# Fitting an antibody Fv to a helical site on a phosphate-binding protein

A helix that displays aromatic and aliphatic side chains beside charged ones poses an awkward problem: a binder must cover the greasy surface without stranding polar groups away from water. That was the task on this phosphate ABC transporter substrate-binding protein from Nitrosomonadales.

Target sequence: MMKLKLKLLSALLALVIGEAHAENVVVIGHAGLSKLNANTVQRIFTGKIIEIDGMHVTAVNHKAGALRDRFLQHYLNQKDDKYTAYWTVRRFIGKGIPPKELSSAAEVINFVQTTPGAIGYIDENELKPDLNVVSR

Starting Fv: VH: EVQLVQSGAEVKKPGASVKVSCKASGYNSTGSLTHWVRQAPGQGLEWIGYIVMALNFATYARKFQGRVTMTADTSTSTVYMELSSLRSEDTAVYYCARLYIWGSGDDNYWGQGTLVTVSS VL: DVQVTQSPSSLSASVGDRVTITCRSSQSLLRSGGINLLSWYLHKPGKAPQLLIYEASNRASGVPDRFSGSGSGTDFTLTISSLQPEDFATYYCQQSLNGRLTFGQGTKVEIK

Predicted structure:
Amino acid sequence: MMKLKLKLLSALLALVIGEAHAENVVVIGHAGLSKLNANTVQRIFTGKIIEIDGMHVTAVNHKAGALRDRFLQHYLNQKDDKYTAYWTVRRFIGKGIPPKELSSAAEVINFVQTTPGAIGYIDENELKPDLNVVSR
Amino acid sequence: EVQLVQSGAEVKKPGASVKVSCKASGYNSTGSLTHWVRQAPGQGLEWIGYIVMALNFATYARKFQGRVTMTADTSTSTVYMELSSLRSEDTAVYYCARLYIWGSGDDNYWGQGTLVTVSS
Amino acid sequence: DVQVTQSPSSLSASVGDRVTITCRSSQSLLRSGGINLLSWYLHKPGKAPQLLIYEASNRASGVPDRFSGSGSGTDFTLTISSLQPEDFATYYCQQSLNGRLTFGQGTKVEIK
């Protein structure tokens, strides 16, 4: 009875405030890109890794918003203002350019599927069977 | 529209320090770089350094390394430039500015300037 | 640090004259992608500097068409095609290679 009530309460909280700690963020890569640990994802999205197994990697972000905030919290433990400032400095000192920003899951999926070495993130509810999930 | 408002004029003796404030208002991001630039009488523009408010991170021109400190207060959207061990040649108008950064357009927002006079 | 040197230090010209100012950098300001990290500013006494040109040749918003920038690498030119009374000022070039700024010494343009 107690375990069942806790499960039901968790399900109700997920309905009211979203999925319980599901994060709802998945990292997808172009076909053939290997699984990545969270540290590698962090380093890709901060420009510290530009190549995996001899393949140049190209990261893409969503525009500012809730999905991007969840991604940054999960993988970088950072808020968007600090992530944006990090890239402002790196661009200014000539150490790279920030990942381009896309507006929708459809755009991210299309870019990732058509660009060798591409890596992006989407909400888990946007997953399709043919996508290469490289990190959860 | 970004506006940068600086603290008022100061008169100092040699060996003292001065701390100039620059408050940002209007549409603004704490992730932006705020530069400090000065002009001494009869001289050209001279870059002092910049600070990134969100990171509380600063870079200084070599000439000023060791004498300048920049700090930020994100709660008031204010940055500070402190120059120590003042000399008469530090007499200048000091500007804070948001300047052009490649890939960010043609930003050009300057504070009104702060006259610092160093005399015995 | 990267140094930039302007020429001339001053000049006198009449309204309607074509004016050219040069800026030479101690290092190439051309980055990959064909972008030159060189800007031009106008500065009048008692006022804040005004951006005229960025990326060597791009006119900033609100800057009249008589101002143009050219050059690449180490050699750059600001041109005022027809000098107006409001154009007497000191002009500065400014480089931003590697996130460190250097201004030229300035060129004072005086109206005859």
């Amino acid at each position: 009875m107690m375990k069942l009530k806790l499960k039901l309460l968790s399900a109700l909280l997920a309905l009211v405030i979203g999925e319980a700690h599901a994060e709802n963020v998945v990292v997808i890569g172009h076909a053939g890109l290997s699984k990545l640990n969270a540290n590698t994802v962090q380093r890709i999205f901060t420009g510290k890794i530009i190549e995996i197994d001899g393949m140049h990697v190209t990261a893409v972000n969503h525009k500012a918003g809730a999905l991007r905030d969840r991604f940054l919290q999960h993988y970088l433990n950072q808020k968007d203002d600090k992530y944006t400032a990090y890239w402002t400095v790196r661009r200014f000192i000539g150490k790279g350019i920030p990942p381009k920003e896309l507006s929708s899951a459809a755009e991210v999926i299309n870019f990732v599927q058509t660009t060798p070495g591409a890596i992006g993130y989407i909400d888990e509810n946007e997953l399709k069977p043919d996508l290469n999930v490289v990190s959860r | 529209e970004v506006q940068l408002v600086q603290s008022g004029a100061e008169v100092k003796k040699p060996g003292a320090s001065v701390k100039v404030s620059c408050k940002a208002s209007g549409y603004n991001s704490t992730g932006s770089l705020t530069h400090w630039v000065r002009q001494a009488p009869g001289q050209g523009l001279e870059w002092i350094g910049y600070i990134v408010m969100a990171l509380n991170f600063a870079t200084y021109a070599r000439k000023f390394q060791g004498r300048v400190t920049m700090t930020a207060d994100t709660s008031t959207s204010t940055v500070y430039m402190e120059l120590s061990s003042l000399r008469s040649e530090d007499t200048a108008v000091y500007y804070c500015a948001r300047l052009y950064i490649w890939g960010s357009g043609d930003d050009n927002y300057w504070g009104q300037g702060t006259l610092v006079t160093v005399s015995s | 640090d990267v140094q930039v040197t302007q020429s001339p230090s001053s000049l006198s010209a009449s309204v309607g004259d074509r004016v050219t100012i040069t800026c030479r950098s101690s290092q190439s300001l051309l980055r990959s992608g064909g972008i030159n990290l060189l800007s031009w500013y106008l500065h009048k006494p008692g006022k804040a500097p005004q951006l005229l040109i960025y990326e060597a040749s791009n006119r900033a918003s609100g800057v009249p068409d008589r101002f143009s920038g050219s050059g690449s690498g180490t050699d750059f030119t600001l041109t005022i095609s027809s000098l107006q009374p409001e154009d007497f000022a000191t002009y500065y070039c400014q480089q931003s290679l590697n996130g460190r700024l250097t201004f030229g010494q300035g060129t004072k343009v005086e109206i005859k």

Nothing was measured at the bench; all structures and outcomes were computed. Numbering is sequential along each chain and follows no antibody scheme. Every round modified the current lead, initially the starting Fv.

## Round 1: VH 33

The first mutation put tyrosine in place of VH Leu33, which rested against target Thr88 and Phe92. The variant scored far below the current lead. It could not be placed reliably on the target, perhaps because a rigid phenol ring needed more room than leucine.

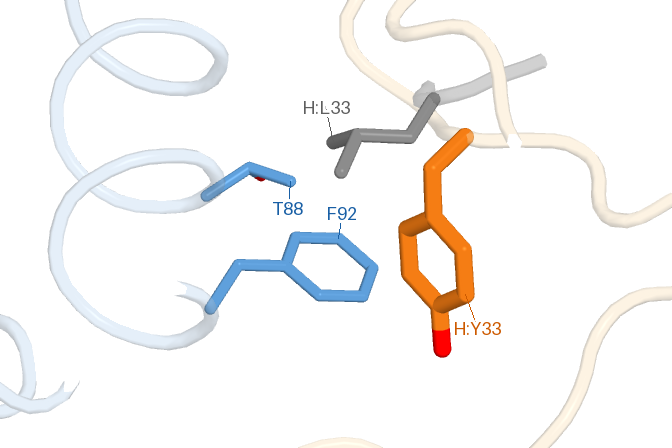
Tyrosine (orange) in place of VH Leu33 (gray), with target Thr88 and Phe92 in blue. Only one of the repeated predictions is pictured each time, with dashes for its possible hydrogen bonds; the text goes by what most predictions agree on, which may be fewer bonds.

## Round 2: VH 30 and VL 98

Arginine in place of VH Thr30 came with aspartate in place of VL Asn98. The threonine had only grazed target Asp81, and the asparagine had grazed target Phe92 and Ile93.

The pair scored about level with the current lead and was not kept. VH Arg30 formed a salt bridge with Asp81 and VL Arg31 met target Gly94, but VH Ser104 lost its hydrogen bond to target Arg91. Gains and losses may have cancelled.

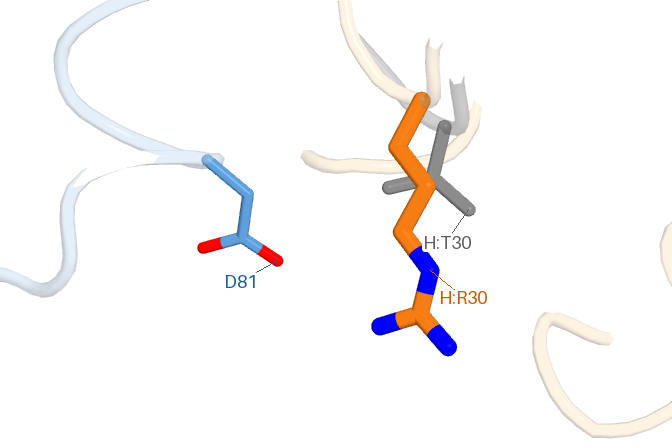
Arginine in place of VH Thr30, with target Asp81.

## Round 3: VL 99

Arginine went in place of VL Gly99, whose backbone hydrogen-bonded to the backbone of target Phe92. This underperformed badly in silico, leaving no dependable binding geometry. Glycine allows close approaches and unusual backbone angles, either of which that bond may have required.

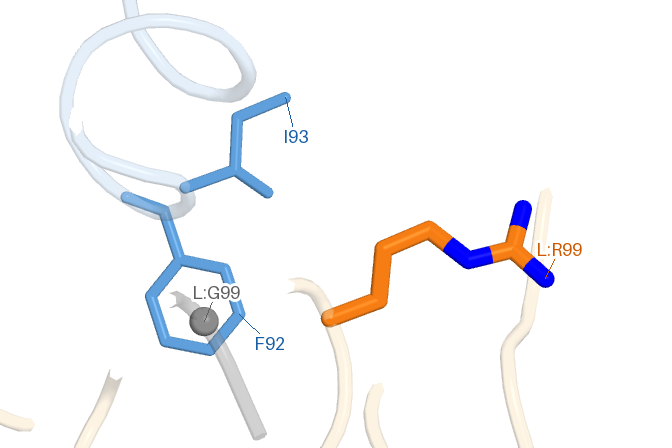
Arginine in place of VL Gly99, with target Phe92 and Ile93.

## Round 4: VL 98 and 99

This round combined arginine in place of VL Asn98, which brushed target Phe92 and Ile93, with proline in place of VL Gly99, the backbone partner of Phe92. The result fell far below the current lead, and its placement was uncertain. Proline lacks an amide hydrogen and restricts the backbone, making it a plausible but unisolated cause.

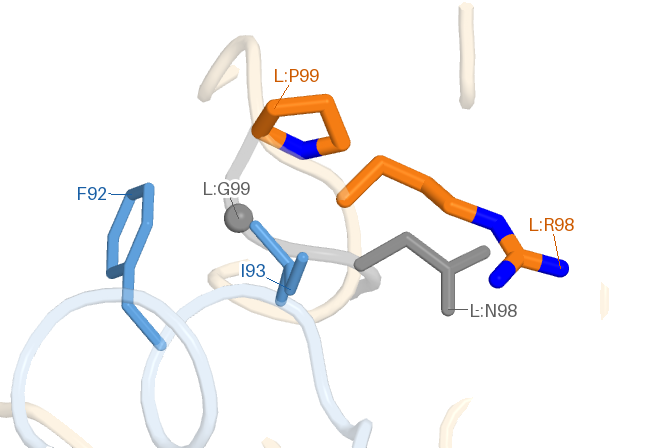
Arginine in place of VL Asn98 and proline in place of VL Gly99, with target Phe92 and Ile93.

## Round 5: VH 54

Asparagine was tried in place of VH Ala54, which lightly touched target Asp81, Lys82 and Ala85. It scored far below the current lead. No trustworthy complex emerged, but a larger, polar amide may have been hard to accommodate so near the helix.

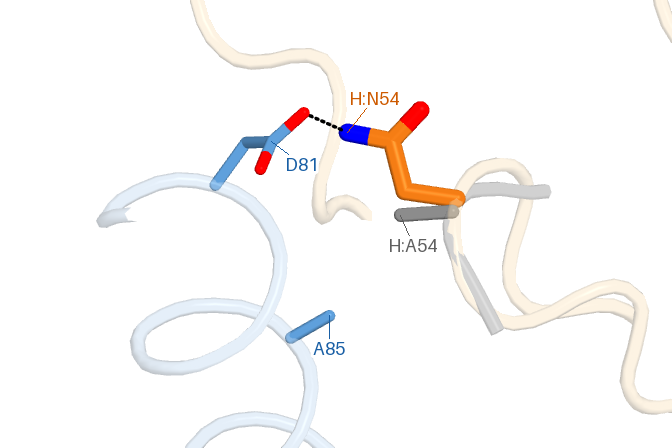
Asparagine in place of VH Ala54, with target Asp81 and Ala85.

## Round 6: VH 33 and 50

Tryptophan in place of VH Leu33 accompanied phenylalanine in place of VH Tyr50. Both original residues contacted target Phe92, and the leucine also met target Thr88. The variant underperformed in silico and had no reliable docking arrangement. Added bulk at 33, the missing hydroxyl at 50, or both could have been responsible.

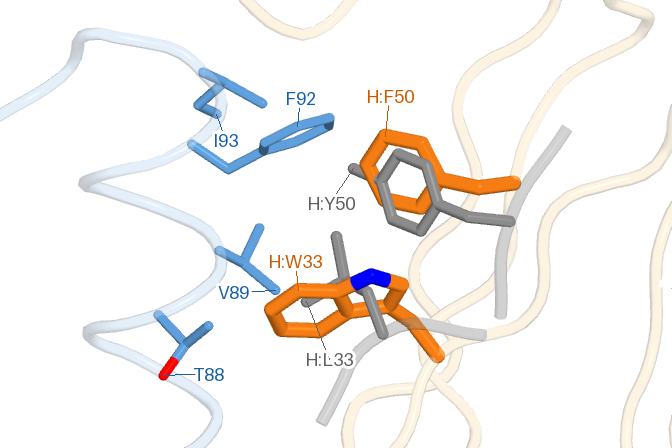
Tryptophan in place of VH Leu33 and phenylalanine in place of VH Tyr50, with target Thr88, Val89, Phe92 and Ile93.

## Round 7: VL 99

Next came isoleucine in place of VL Gly99, the residue bonded to the main chain of target Phe92. It scored far below the current lead, with its contacts unresolved. A hydrophobic side chain had now fared like a charged one, suggesting a problem of space or backbone shape.

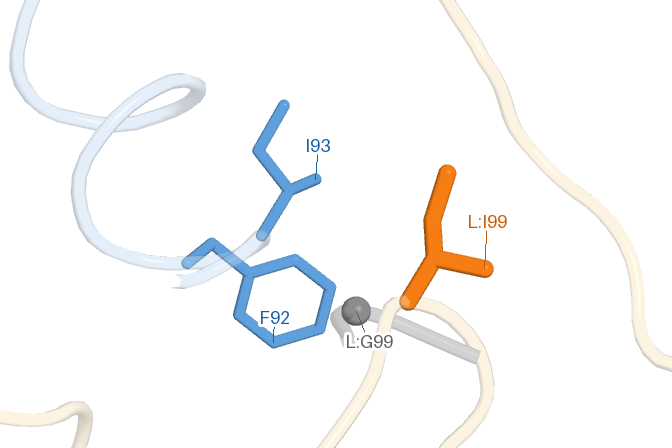
Isoleucine in place of VL Gly99, with target Phe92 and Ile93.

## Round 8: VL 101

Tyrosine went in place of VL Leu101, another neighbour of target Phe92. The design underperformed by a wide margin in silico. Its orientation on the target was uncertain; possibly the new ring intruded on the space Phe92 needed.

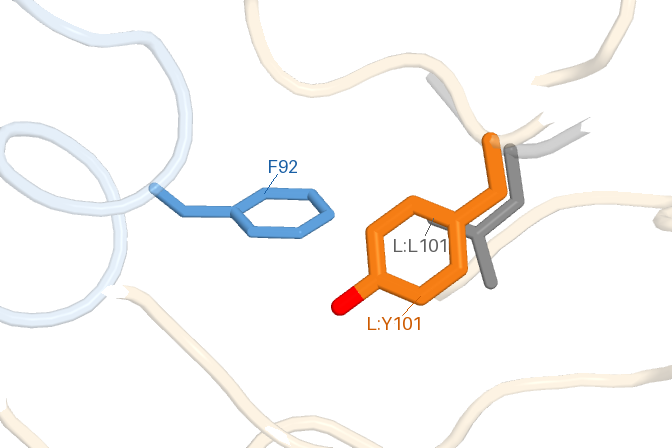
Tyrosine in place of VL Leu101, with target Phe92.

## Round 9: VH 50 and VL 99

Aspartate in place of VH Tyr50 was paired with arginine in place of VL Gly99, altering both a packing partner and the backbone partner of target Phe92. The pair scored far below the current lead and gave no credible complex. Since the arginine alone had been very costly, the aspartate's effect could not be judged.

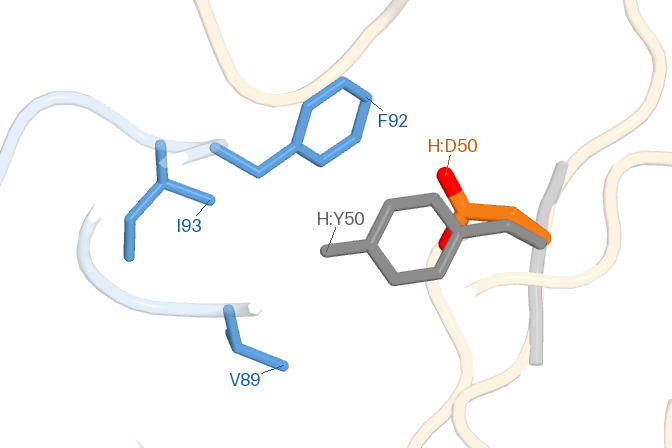
Aspartate in place of VH Tyr50, overlaid on the earlier design's pose, with target Val89, Phe92 and Ile93.

## Round 10: VH 55 and 103

This variant carried phenylalanine in place of VH Leu55 and alanine in place of VH Gly103. The leucine lay against target Lys82 and Ala85, while the glycine's backbone hydrogen-bonded to target Arg91. It scored below the current lead. Without a dependable structure, crowding by the ring and a reshaped CDR-H3 both remained possible explanations.

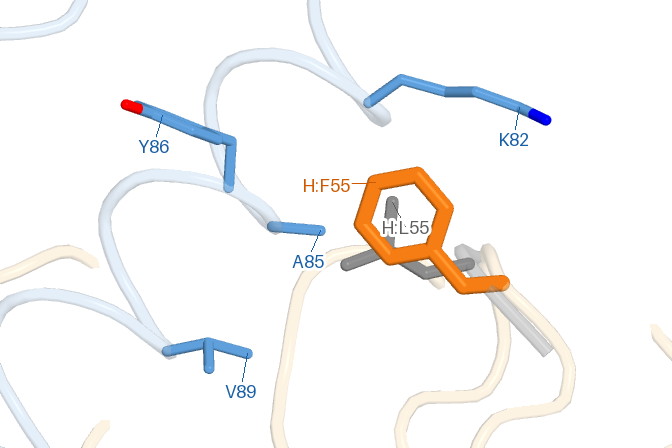
Phenylalanine in place of VH Leu55, with target Lys82, Ala85, Tyr86 and Val89.

## Round 11: VH 31

Serine was put in place of VH Gly31, which only skimmed target Asp81, Ala85 and Thr88. The variant scored far above the current lead and replaced it.

Ser31 settled against target Asp81, Thr84 and Ala85, and VH Ala54 now pressed on target Asp81 and Lys82. The small polar side chain probably filled a gap along this partly polar stretch of helix, and it may also have steadied CDR-H1.

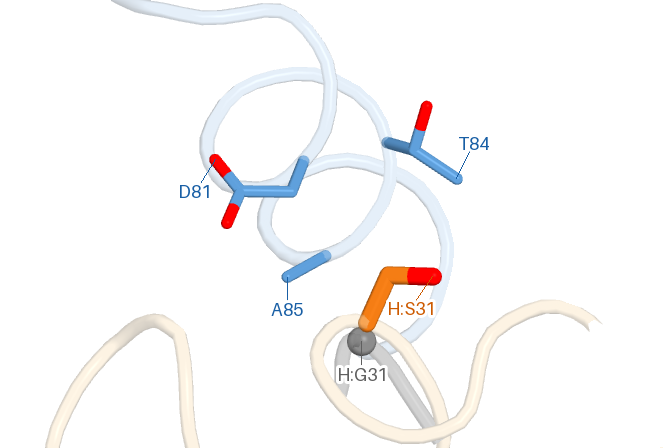
Serine in place of VH Gly31, with target Asp81, Thr84 and Ala85.

## Round 12: VH 52

With VH Ser31 carried forward, tryptophan went in place of VH Val52, which contacted target Val89. This heavily underperformed the current lead in silico. No binding mode was well defined, and the indole was likely too large for a spot that valine had filled.

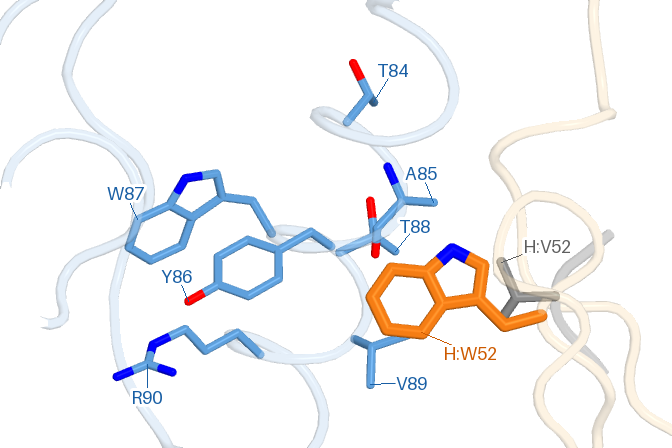
Tryptophan in place of VH Val52, overlaid on the earlier design's pose, with target Thr84 through Arg90.

## Round 13: VH 102 and VL 101

Glutamate in place of VH Trp102 came with isoleucine in place of VL Leu101. The tryptophan lay against target Arg91 and Ile97 and hydrogen-bonded to Arg91 through its own backbone; the leucine touched target Phe92. Together the mutations outperformed the current lead in silico, and both were kept.

Glu102 retained the backbone bond but lost the packing, VL Ile101 still met Phe92, and VH Ser104 lost its bond to Arg91. These contacts did not explain the gain. A negative charge near Arg91 or a better fit around Phe92 might have helped, but neither mutation was tested alone.

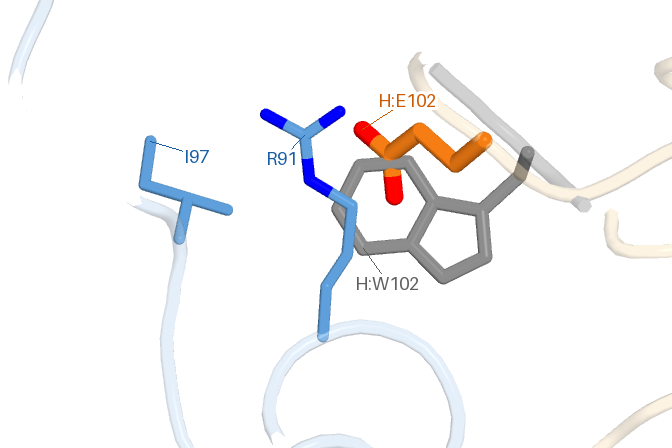
Glutamate in place of VH Trp102, with target Arg91 and Ile97.

## Round 14: VH 35 and 102

Tryptophan in place of VH His35, which touched target Phe92, was combined with glutamine in place of VH Glu102, whose backbone bonded to target Arg91. The combination scored far below the current lead.

Trp35 made no consistent target contact, and Gln102 lay against target Pro98. VH Thr30 gained a hydrogen bond to target Asp81, while VL Arg31 and Leu37 reached target Gly94 and Ile93, respectively. However, VH Val52 left target Val89, and VL Gly99 lost its bond to Phe92. This suggested a shifted binder, possibly displaced by the indole, though the glutamine could have contributed.

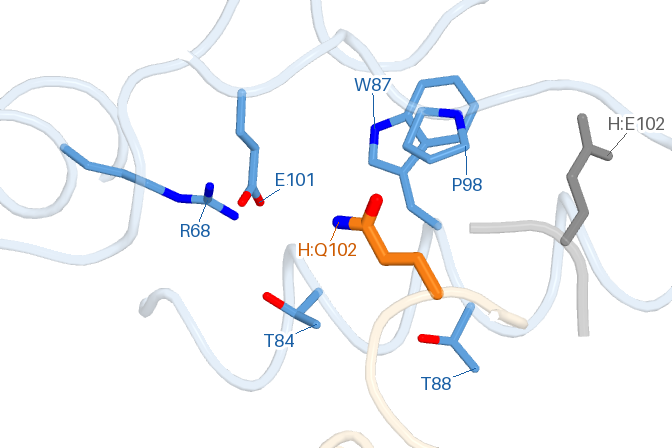
Glutamine in place of VH Glu102, with the old binder overlaid on the new pose and target residues including Trp87, Thr88 and Pro98.

## Round 15: VH 50

Leucine went in place of VH Tyr50, which flanked target Phe92. In silico, it underperformed severely. Leu50 still touched Phe92, so the contacts offered no clear explanation; tyrosine's broad, flat ring may simply have fitted better.

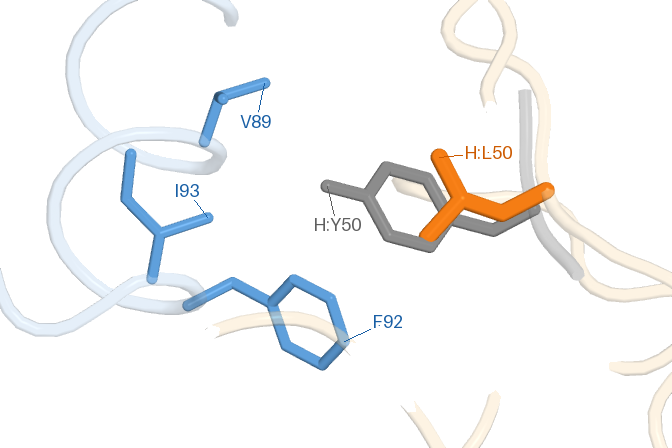
Leucine in place of VH Tyr50, with target Val89, Phe92 and Ile93.

## Round 16: VH 101

Glutamine was tried in place of VH Ile101, which leaned on target Phe92. The variant scored above the current lead and took over from it.

Gln101 preserved that contact and added a hydrogen bond to the backbone of target Thr88, while VH Glu102 gained a salt bridge with target Arg91. Glutamine probably suited the spot because its methylenes could cover the ring while its amide reached a polar partner.

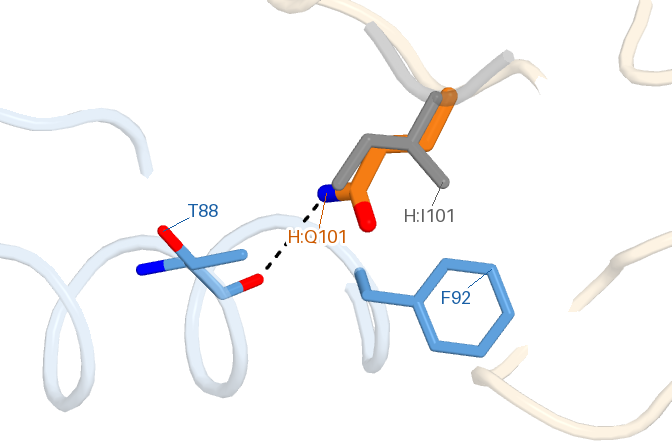
Glutamine in place of VH Ile101, with target Thr88 and Phe92.

## The resulting design

The round 16 variant was the best overall and scored far above the start, with a confidently predicted interface. Its retained mutations were VH Ser31, Gln101 and Glu102, plus VL Ile101.

Final Fv: VH: EVQLVQSGAEVKKPGASVKVSCKASGYNSTSSLTHWVRQAPGQGLEWIGYIVMALNFATYARKFQGRVTMTADTSTSTVYMELSSLRSEDTAVYYCARLYQEGSGDDNYWGQGTLVTVSS VL: DVQVTQSPSSLSASVGDRVTITCRSSQSLLRSGGINLLSWYLHKPGKAPQLLIYEASNRASGVPDRFSGSGSGTDFTLTISSLQPEDFATYYCQQSLNGRITFGQGTKVEIK

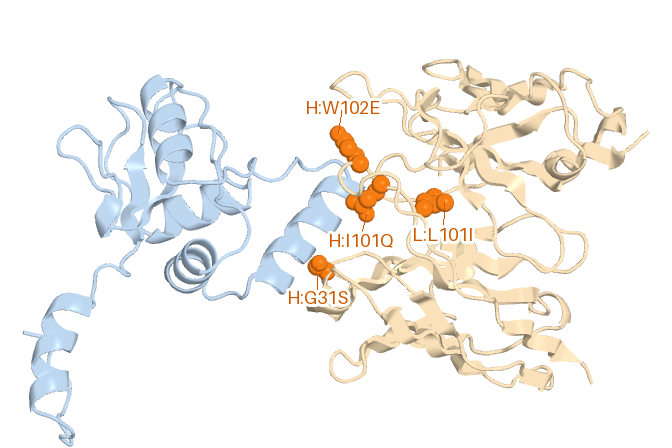
The whole final complex, with the target pale blue, the binder pale orange and side chains that differ from the start as orange spheres.

## What this target wants from a binder

The predictions favored a close-fitting pocket around target Phe92, built from VH Leu33, His35, Tyr50 and Gln101 with VL Ser96 and Ile101. They preferred aliphatic side chains at VH 33 and VL 101, tyrosine over leucine at VH 50, and glycine at VL 99 for the backbone hydrogen bond.

Along the helix, they favored small residues, VH Ser31 and Ala54, facing target Asp81 through Ala85. Hydrophobic VH Val52, Leu55 and Phe57 covered the patch around target Ala85 and Val89. Polar groups fitted where they had partners: VH Gln101 with the backbone of target Thr88, and VH Glu102 with target Arg91, although the glutamate's own benefit was never isolated. A new salt bridge did not guarantee improvement, as the variant carrying VH Arg30 showed.

For predicted binding, the changes to avoid were replacing VL Gly99, putting asparagine at VH 54, and introducing large aromatics at VH 33, VH 52 or VL 101. Bulkier rings at VH 35 and 55 were also suspect, though only on the evidence of paired mutations.